# A minibinder against a Brevibacterium phospholipase D-like protein

The target is a phospholipase D-like domain-containing protein from Brevibacterium, possibly a single domain of it.

Target sequence: MRLITDPAAWIERAFADPDEDVILASPHVVHAFSQRIAEAAAGSARTWAVVTTIDPVAVVRGSLSIDGLQLLLDADLQLQHVDRLRTHCLFVGRRALLGSANLGRADERAVYLDGEEAAAENLASPMELAVELTEDELAEAWAQISRRRSVVVDAQDLDWLRAQVREA

Starting binder: GLKMLKFKGEISAATLKDLEKYVKKNRKRAKGRKDLKIDFKEIEPSKDEDGNKSYVVYADIEIDEKDAEKQLFLLQAPKATVRIKEV

Modelled complex:
């Protein structure tokens, strides 16, 4: 089935047996998702990479976490910058999911306003849909991303980013 | 059967430490895999385009045809110049 009504479950199944190379392409890399990726990568002998846009505005808005990016570097994941990335695609071996990048929010526990666990209404109404790409669509999506100029990101680039955010 | 494409790699870095780290990481990534094979030669002293001291390693690389573009992308590194040519 190509329409995915529970992207978080799809990704958790893909991460549960990490015997494939994994590439996340997303402009949004929040801290919680960075932690999830680093944990899954630690159990894998495969290559894990993140392609994002290093953008101080995204950091200020909270959609890109510098501490999350640092965690990925510390865990030996490859981190790359591509200008103006606007798509969310997760490649797992020969499978790919389009539209899945905000998993940190989809995985949050609900908390009651008075401190008790708030569960009901938000859990009953999933707001996220994704598409599992066919092999031809996967190949085309990757070709589009890989034609863009990319720069491998290191700790000095994250230091630059921290400085830019202080000035913004 | 896998169809394997063959490549020659030339990887250089400004310091021996950075190049040794590249080799160690990529040996680990390729270990035990049928879809990615890398045979790094010995690291040699070299010079960069400006005449500054550098280090180089050559590699024979085999990659599953179905993954070649992704693996070539993943062979890049921040502190190394990676040149890979199909044979």
């Amino acid at each position: 089935m190509r329409l995915i009504t529970d992207p978080a479950a799809w990704i958790e199944r893909a991460f549960a047996d990490p015997d494939e190379d994994v590439i996340l392409a997303s402009p949004h890399v929040v801290h919680a998702f960075s932690q999830r990726i680093a944990e899954a990568a630690a159990g894998s002998a495969r290559t894990w990479a993140v392609v994002t846009t290093i953008d101080p505005v995204a950091v200020v808005r909270g959609s890109l976490s510098i501490d999350g990016l640092q965690l990925l570097l510390d865990a030996d994941l490859q981190l790359q910058h591509v200008d103006r990335l606007r798509t969310h695609c997760l490649f797992v071996g020969r499978r790919a999911l389009l539209g899945s990048a905000n998993l940190g929010r989809a995985d949050e526990r609900a908390v009651y306003l008075d401190g008790e666990e708030a569960a009901a209404e938000n859990l009953a109404s999933p707001m996220e849909l994704a598409v599992e790409l066919t092999e031809d669509e996967l190949a085309e999506a990757w070709a589009q991303i890989s034609r863009r100029r990319s720069v491998v990101v290191d700790a000095q680039d994250l230091d630059w980013l921290r400085a830019q955010v202080r000035e913004a | 059967g896998l169809k394997m494409l063959k490549f020659k790699g030339e990887i250089s870095a400004a310091t021996l430490k950075d190049l040794e780290k590249y080799v160690k990481k990529n040996r680990k990534r390729a270990k035990g895999r049928k879809d990615l094979k890398i045979d790094f030669k010995e690291i040699e002293p070299s010079k960069d385009e400006d005449g500054n001291k550098s280090y180089v390693v050559y590699a024979d690389i085999e990659i599953d045809e179905k993954d070649a573009e992704k693996q070539l992308f993943l062979l890049q590194a921040p502190k190394a110049t990676v040149r890979i040519k199909e044979v």

All structures and outcomes here are computed, so each verdict rests on a prediction rather than an assay.

## The binder's two helices and their flanks

The first step is R29→A/L74→E. Binder R29, in helix 1, hydrogen-bonds to target T47, while L74, in helix 2, rests against target I23 and T47. Upon these replacements, the complex is predicted to form far less readily. No reliable pose emerges. A charge beside nonpolar I23 may be costly, though the loss of arginine could also matter.

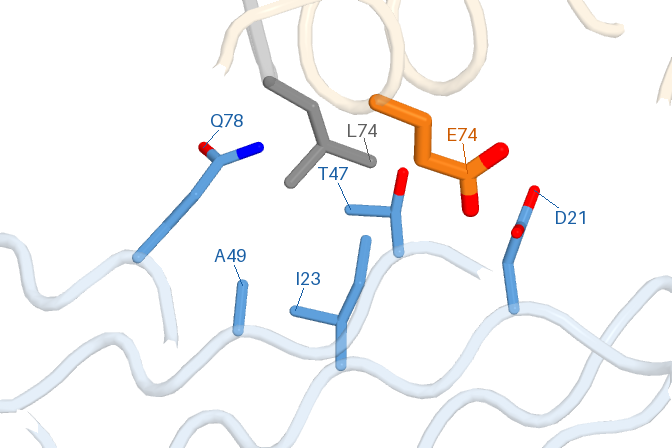
L74→E near target I23, T47 and A49, with the old side chain gray, the new one orange and target residues blue. These views use one predicted model apiece and draw its polar contacts as dashes; the discussion ignores those that don't recur across predictions.

Next comes E69→N/K70→L in helix 2, where E69 grazes target W142 and S146, and K70 lies against target I23 and W142. The pair is expected to disfavor complex formation. N69 makes a backbone hydrogen bond with W142, L70 keeps only the W142 contact, and the binder shifts, losing its salt bridge to target R46. Leucine may be too short to span the surface that lysine covers.

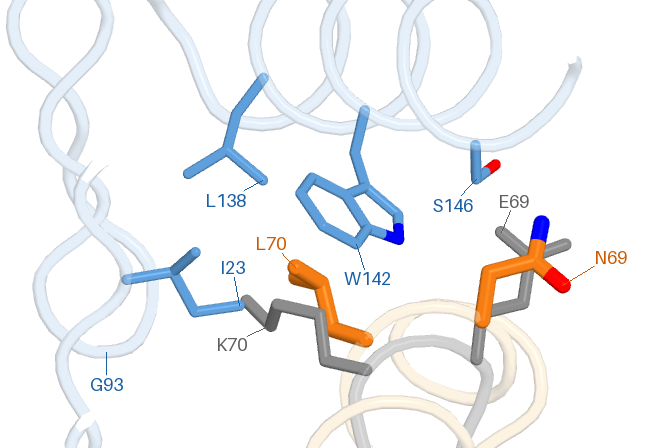
E69→N/K70→L beside target I23, W142 and S146.

D67→N/L74→Y alters two helix 2 residues: the aspartate paired with target R94 and the leucine on target I23 and T47. Where these replacements are made, predicted affinity slips. The binder's placement becomes uncertain, perhaps because asparagine cannot form the salt bridge or because tyrosine is too bulky.

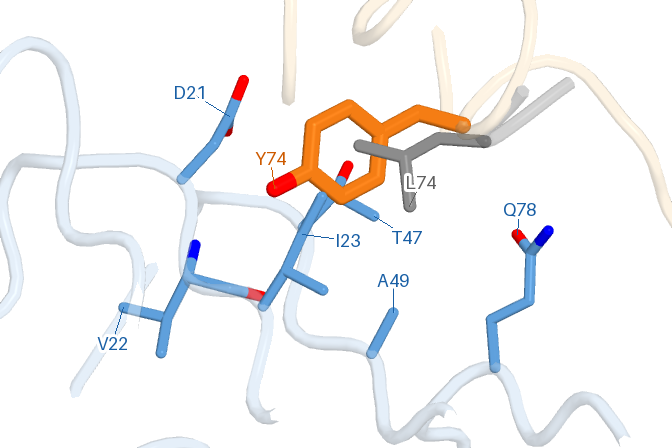
L74→Y near target I23, T47 and A49.

Q71→S/L74→M changes the same leucine and the helix 2 glutamine that hydrogen-bonds to target D21. With both in place, predicted binding stays level, and the starting binder remains the best design so far. S71 makes no lasting contact, while M74 touches target I23, T47 and A49. Flexible, nonpolar methionine appears to suit this patch; either the hydrogen bond is dispensable or the extra packing offsets its loss.

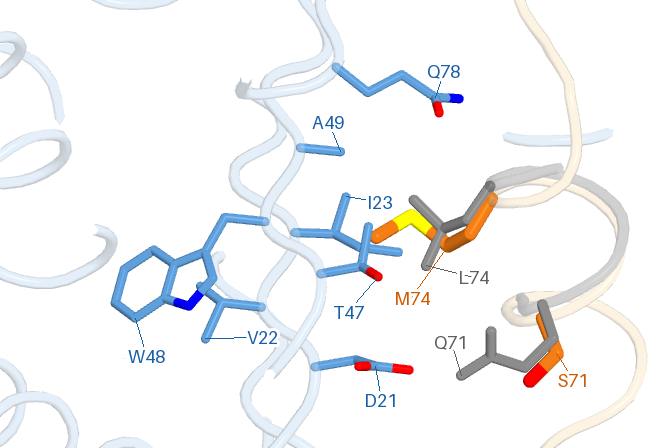
Q71→S/L74→M beside target D21, I23, T47 and A49.

R29→K/F73→I replaces the arginine on target T47 and a helix 2 phenylalanine that sits against target V51, Q80 and W142. Predicted affinity for the target worsens. The model settles on no dependable pose. Lysine preserves the charge, so suspicion falls more on isoleucine, which lacks the broad aromatic face, although neither is tested alone.

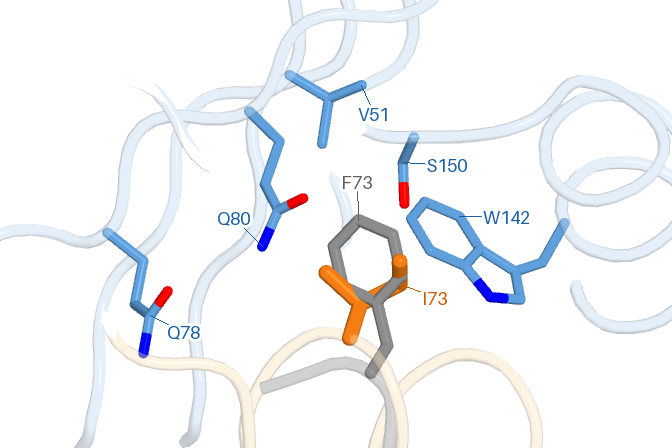
F73→I among target V51, Q80 and W142.

R29→Y/L74→Y puts aromatic rings at two positions that touch target T47. This variant is predicted to bind much worse. It has no trustworthy pose, and the larger drop than with D67→N/L74→Y suggests that the replacement accompanying Y74 also matters.

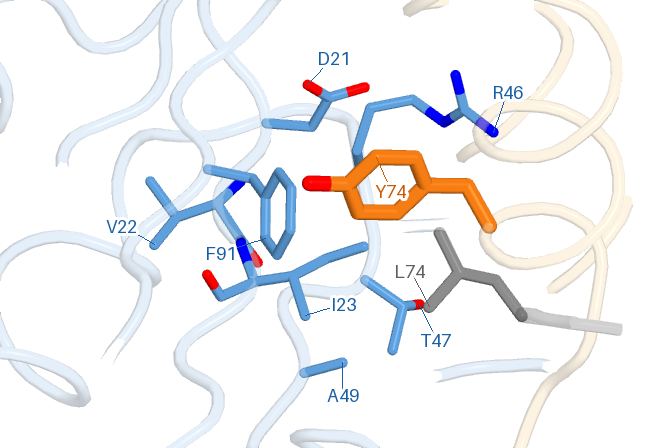
L74→Y near target I23, R46 and T47.

D67→Q/F73→I removes the charge facing target R94 and the ring beside target V51 and W142. Upon this change, the modelled complex forms far less readily. No convincing arrangement is found. Both variants with I73 fall behind, consistent with a need for the ring, though the lost salt bridge may contribute here.

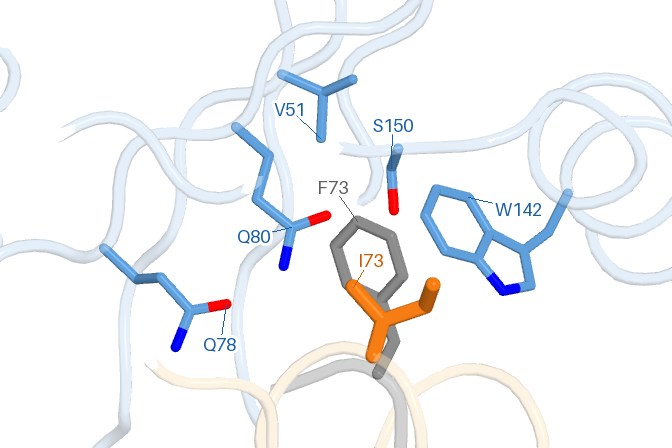
F73→I beside target V51, Q78, Q80 and W142.

K25→Y/F73→R changes the same phenylalanine and a helix 1 lysine that only brushes target D76. The combination is predicted to disfavor complex formation strongly. The pose is again unresolved. Since K25 makes so little contact, a charge placed between target V51 and W142 is the more plausible cause.

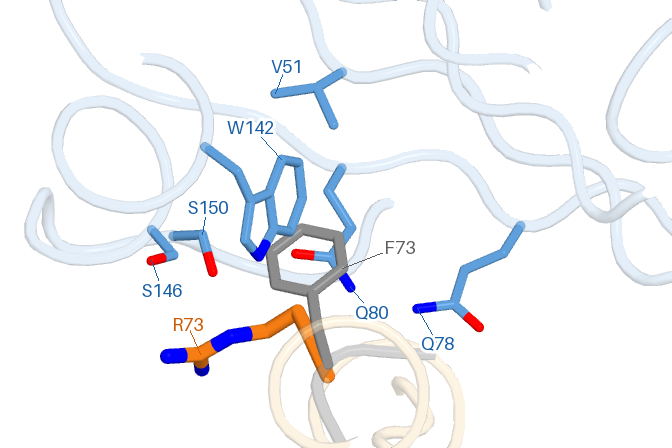
F73→R, laid onto the earlier design's pose, near target V51, Q80 and W142.

In R33→K/L74→N, the loop arginine starts out paired with target D21, and the leucine lies on target I23 and T47. Where these replacements are made, predicted affinity slips sharply. The binder finds no reliable position. Polar asparagine probably covers I23 poorly, and lysine may not reproduce arginine's geometry at D21.

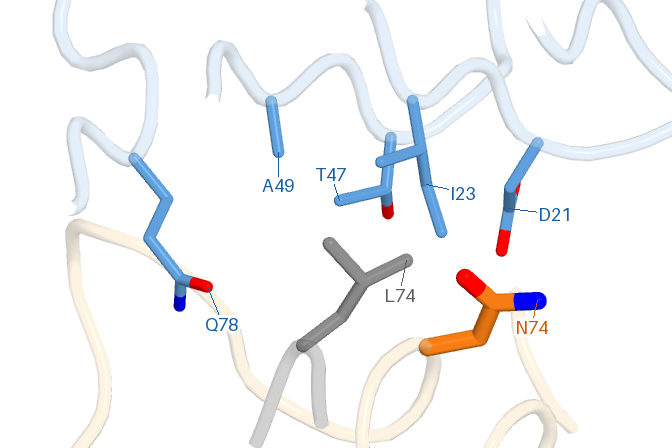
L74→N near target D21, I23 and T47.

## The loop after helix 2

D64→Y/Q76→V replaces a strand 4 aspartate paired with target R94 and a loop glutamine that skims target Q78, Q80 and V152. With these in place, computed binding stays level, so neither is carried forward. V76 packs against V152, Y64 has no stable contact, and binder D67 also loses its bridge to R94. Those salt bridges therefore seem nonessential, unless the new packing compensates.

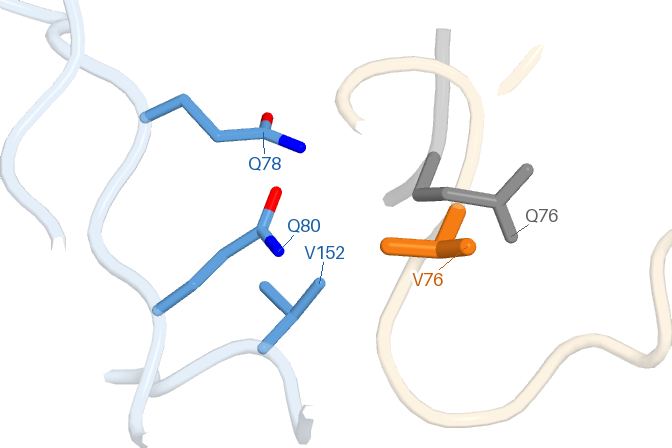
Q76→V beside target Q78, Q80 and V152.

Q76→K/A77→G changes that glutamine and the neighboring alanine, which lightly touches target V152. Predicted affinity improves, and this becomes the best design so far. K76 hydrogen-bonds to target S150 and makes a backbone hydrogen bond with target Q78, while G77 still only grazes V152. Lysine's reach and glycine's flexibility may together help the loop settle.

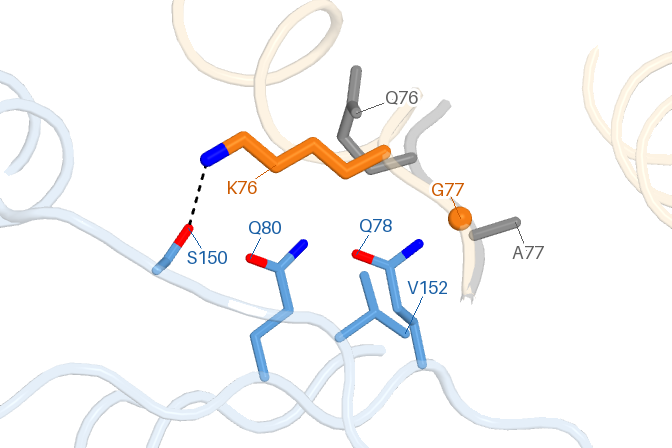
Q76→K/A77→G beside target Q78, S150 and V152.

On that background comes K66→A/K79→R. In helix 2, K66 lies against the like-charged target R94; in the loop, K79 scarcely reaches target D154 and Q156. The variant is predicted to bind better, and both replacements are kept. R79 forms a salt bridge with D154 and a hydrogen bond with Q156, A66 has little contact with R94, and binder K70 gains packing on target F91. Relief of repulsion and arginine's several hydrogen-bond donors could each help.

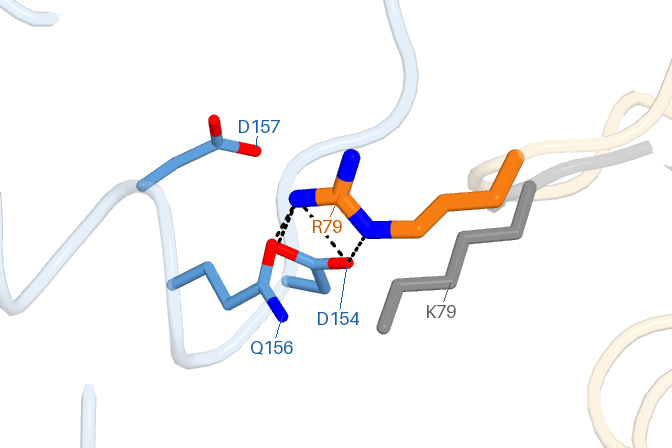
K79→R beside target D154, Q156 and D157.

S46→G/E69→S/P78→A follows. Binder S46, in strand 3, has no persistent contact, E69 brushes target W142, and loop residue P78 rests on target V152 and D154. Upon these replacements, the complex is predicted to form more readily, giving a new best design so far. G46 remains without steady contact, S69 hydrogen-bonds to W142, and A78 keeps proline's partners. Binder K25 trades target D76 for Q78, and F73 gains target V82. Smaller side chains may allow closer seating, but the credit cannot be divided.

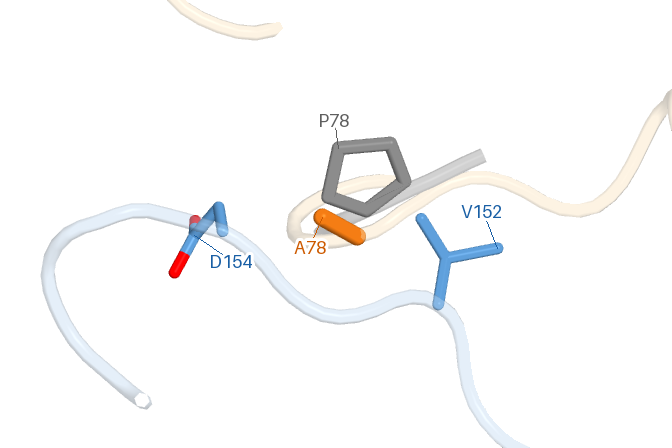
P78→A against target V152 and D154.

## Contacts from target D21 to D157

D35→N/L74→I/G77→A alters a loop aspartate paired with target R46, the leucine now making a backbone hydrogen bond with target Q78, and the glycine near target V152. The set is expected to disfavor complex formation strongly. N35 loses the salt bridge, I74 keeps the backbone bond and touches target T47 and Q78, and A77 stays marginal. Binder K25, K28 and F73 lose target Q78, D76 and V82, respectively. The missing charge, β-branching in the helix or a stiffer loop could each disturb the fit.

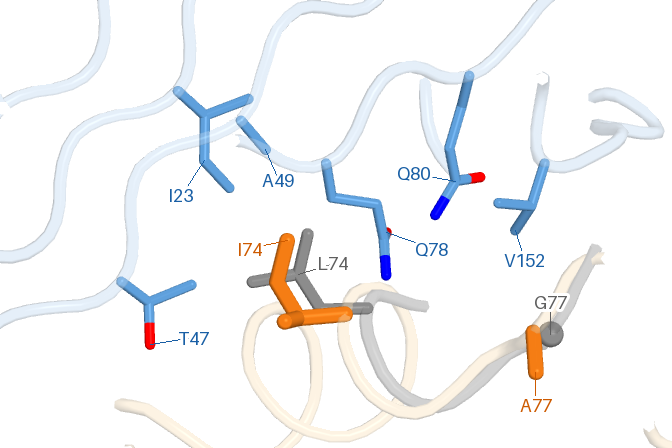
L74→I/G77→A near target T47, Q78 and V152.

In K25→E/K70→R/Q71→Y, the original residues respectively hydrogen-bond to target Q78, cover target I23, F91 and W142, and hydrogen-bond to target D21. Where all three are replaced, modelled affinity slips steeply. E25 has no steady partner, Y71 retains the D21 bond, and R70 gives up F91 and pairs with D21. Binder K28, R33 and D35 all lose their salt bridges, suggesting that one new ion pair is poor compensation for a disrupted network.

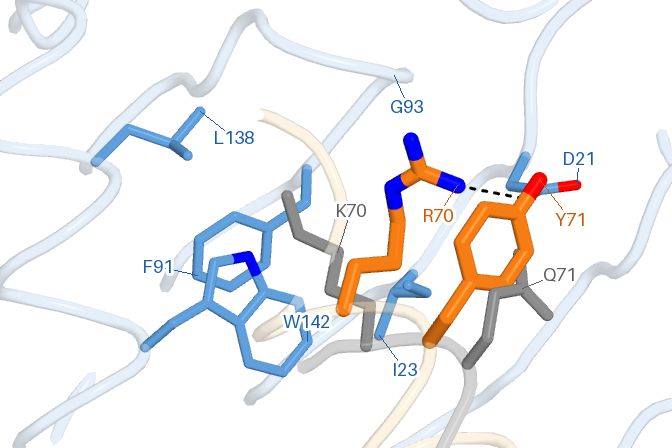
K70→R/Q71→Y beside target D21, I23, F91 and W142.

R33→P/A78→R replaces the arginine bonded to target D21 and T47 and the alanine on target V152 and D154. With these in place, predicted binding falls. P33 merely rests against target R46. R78 adds packing on target V151, a hydrogen bond to the V152 backbone and a bridge to target D157, but binder R79 loses that same aspartate. The two arginines may compete, so little offsets the loss of R33.

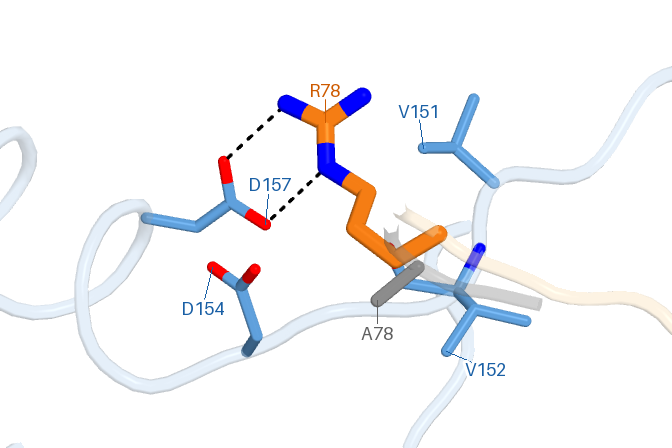
A78→R beside target V151, V152, D154 and D157.

K25→W/R33→E/L74→R changes two binder residues bonded to target Q78, along with the arginine paired with target D21. Predicted affinity worsens greatly. W25 packs on Q78, R74 keeps the backbone bond and touches target T47, and E33 brings a negative charge close to D21. Binder D35, K70 and F73 lose target R46, F91 and V82, respectively. Repulsion at D21 is a plausible cause, possibly compounded by the charge at position 74.

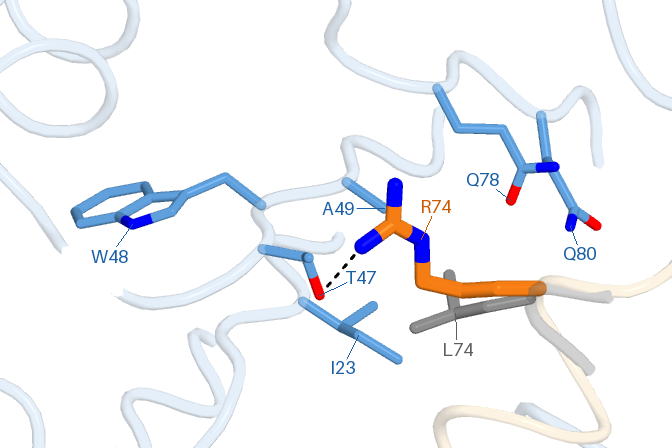
L74→R near target I23, T47 and Q78.

## The interface as a whole

The best design overall carries S46→G/K66→A/E69→S/Q76→K/A77→G/P78→A/K79→R. It is predicted to bind far better than the starting binder, with a confidently modelled interface.

Final binder: GLKMLKFKGEISAATLKDLEKYVKKNRKRAKGRKDLKIDFKEIEPGKDEDGNKSYVVYADIEIDEADASKQLFLLKGARATVRIKEV

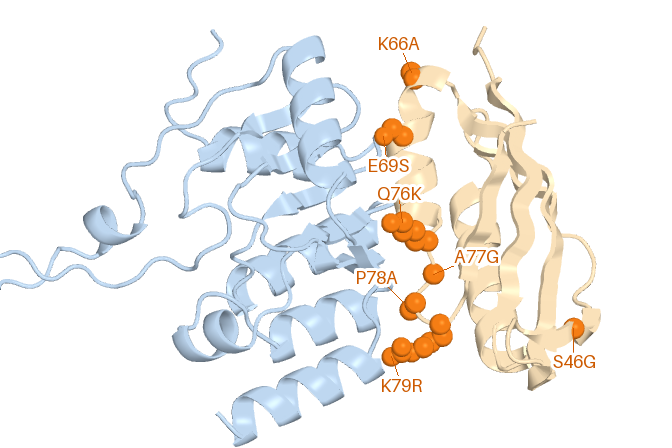
The final complex, with the target pale blue, the binder pale orange and side chains that differ from the start as orange spheres.

Because replacements always come in groups, preferences at single positions are inferences. The predictions favor an interface centered on binder helix 2, with phenylalanine at 73 against target V51, V82 and W142, and lysine at 70 spanning target I23, F91 and W142. Position 74 suits leucine, or methionine on the starting background, and serine at 69 can hydrogen-bond to W142.

Around this center, the predictions favor complementary charges and hydrogen bonds: binder R33 and D35 opposite target D21 and R46, binder K25 and K28 toward target Q78 and D76, and binder K76 and R79 reaching target S150, D154 and D157. Small residues fit at binder positions 66, 77 and 78. The predictions disfavor designs that lose the ring at 73, put charged, polar, aromatic or β-branched residues at 74, or break the salt bridges to target D21 and R46.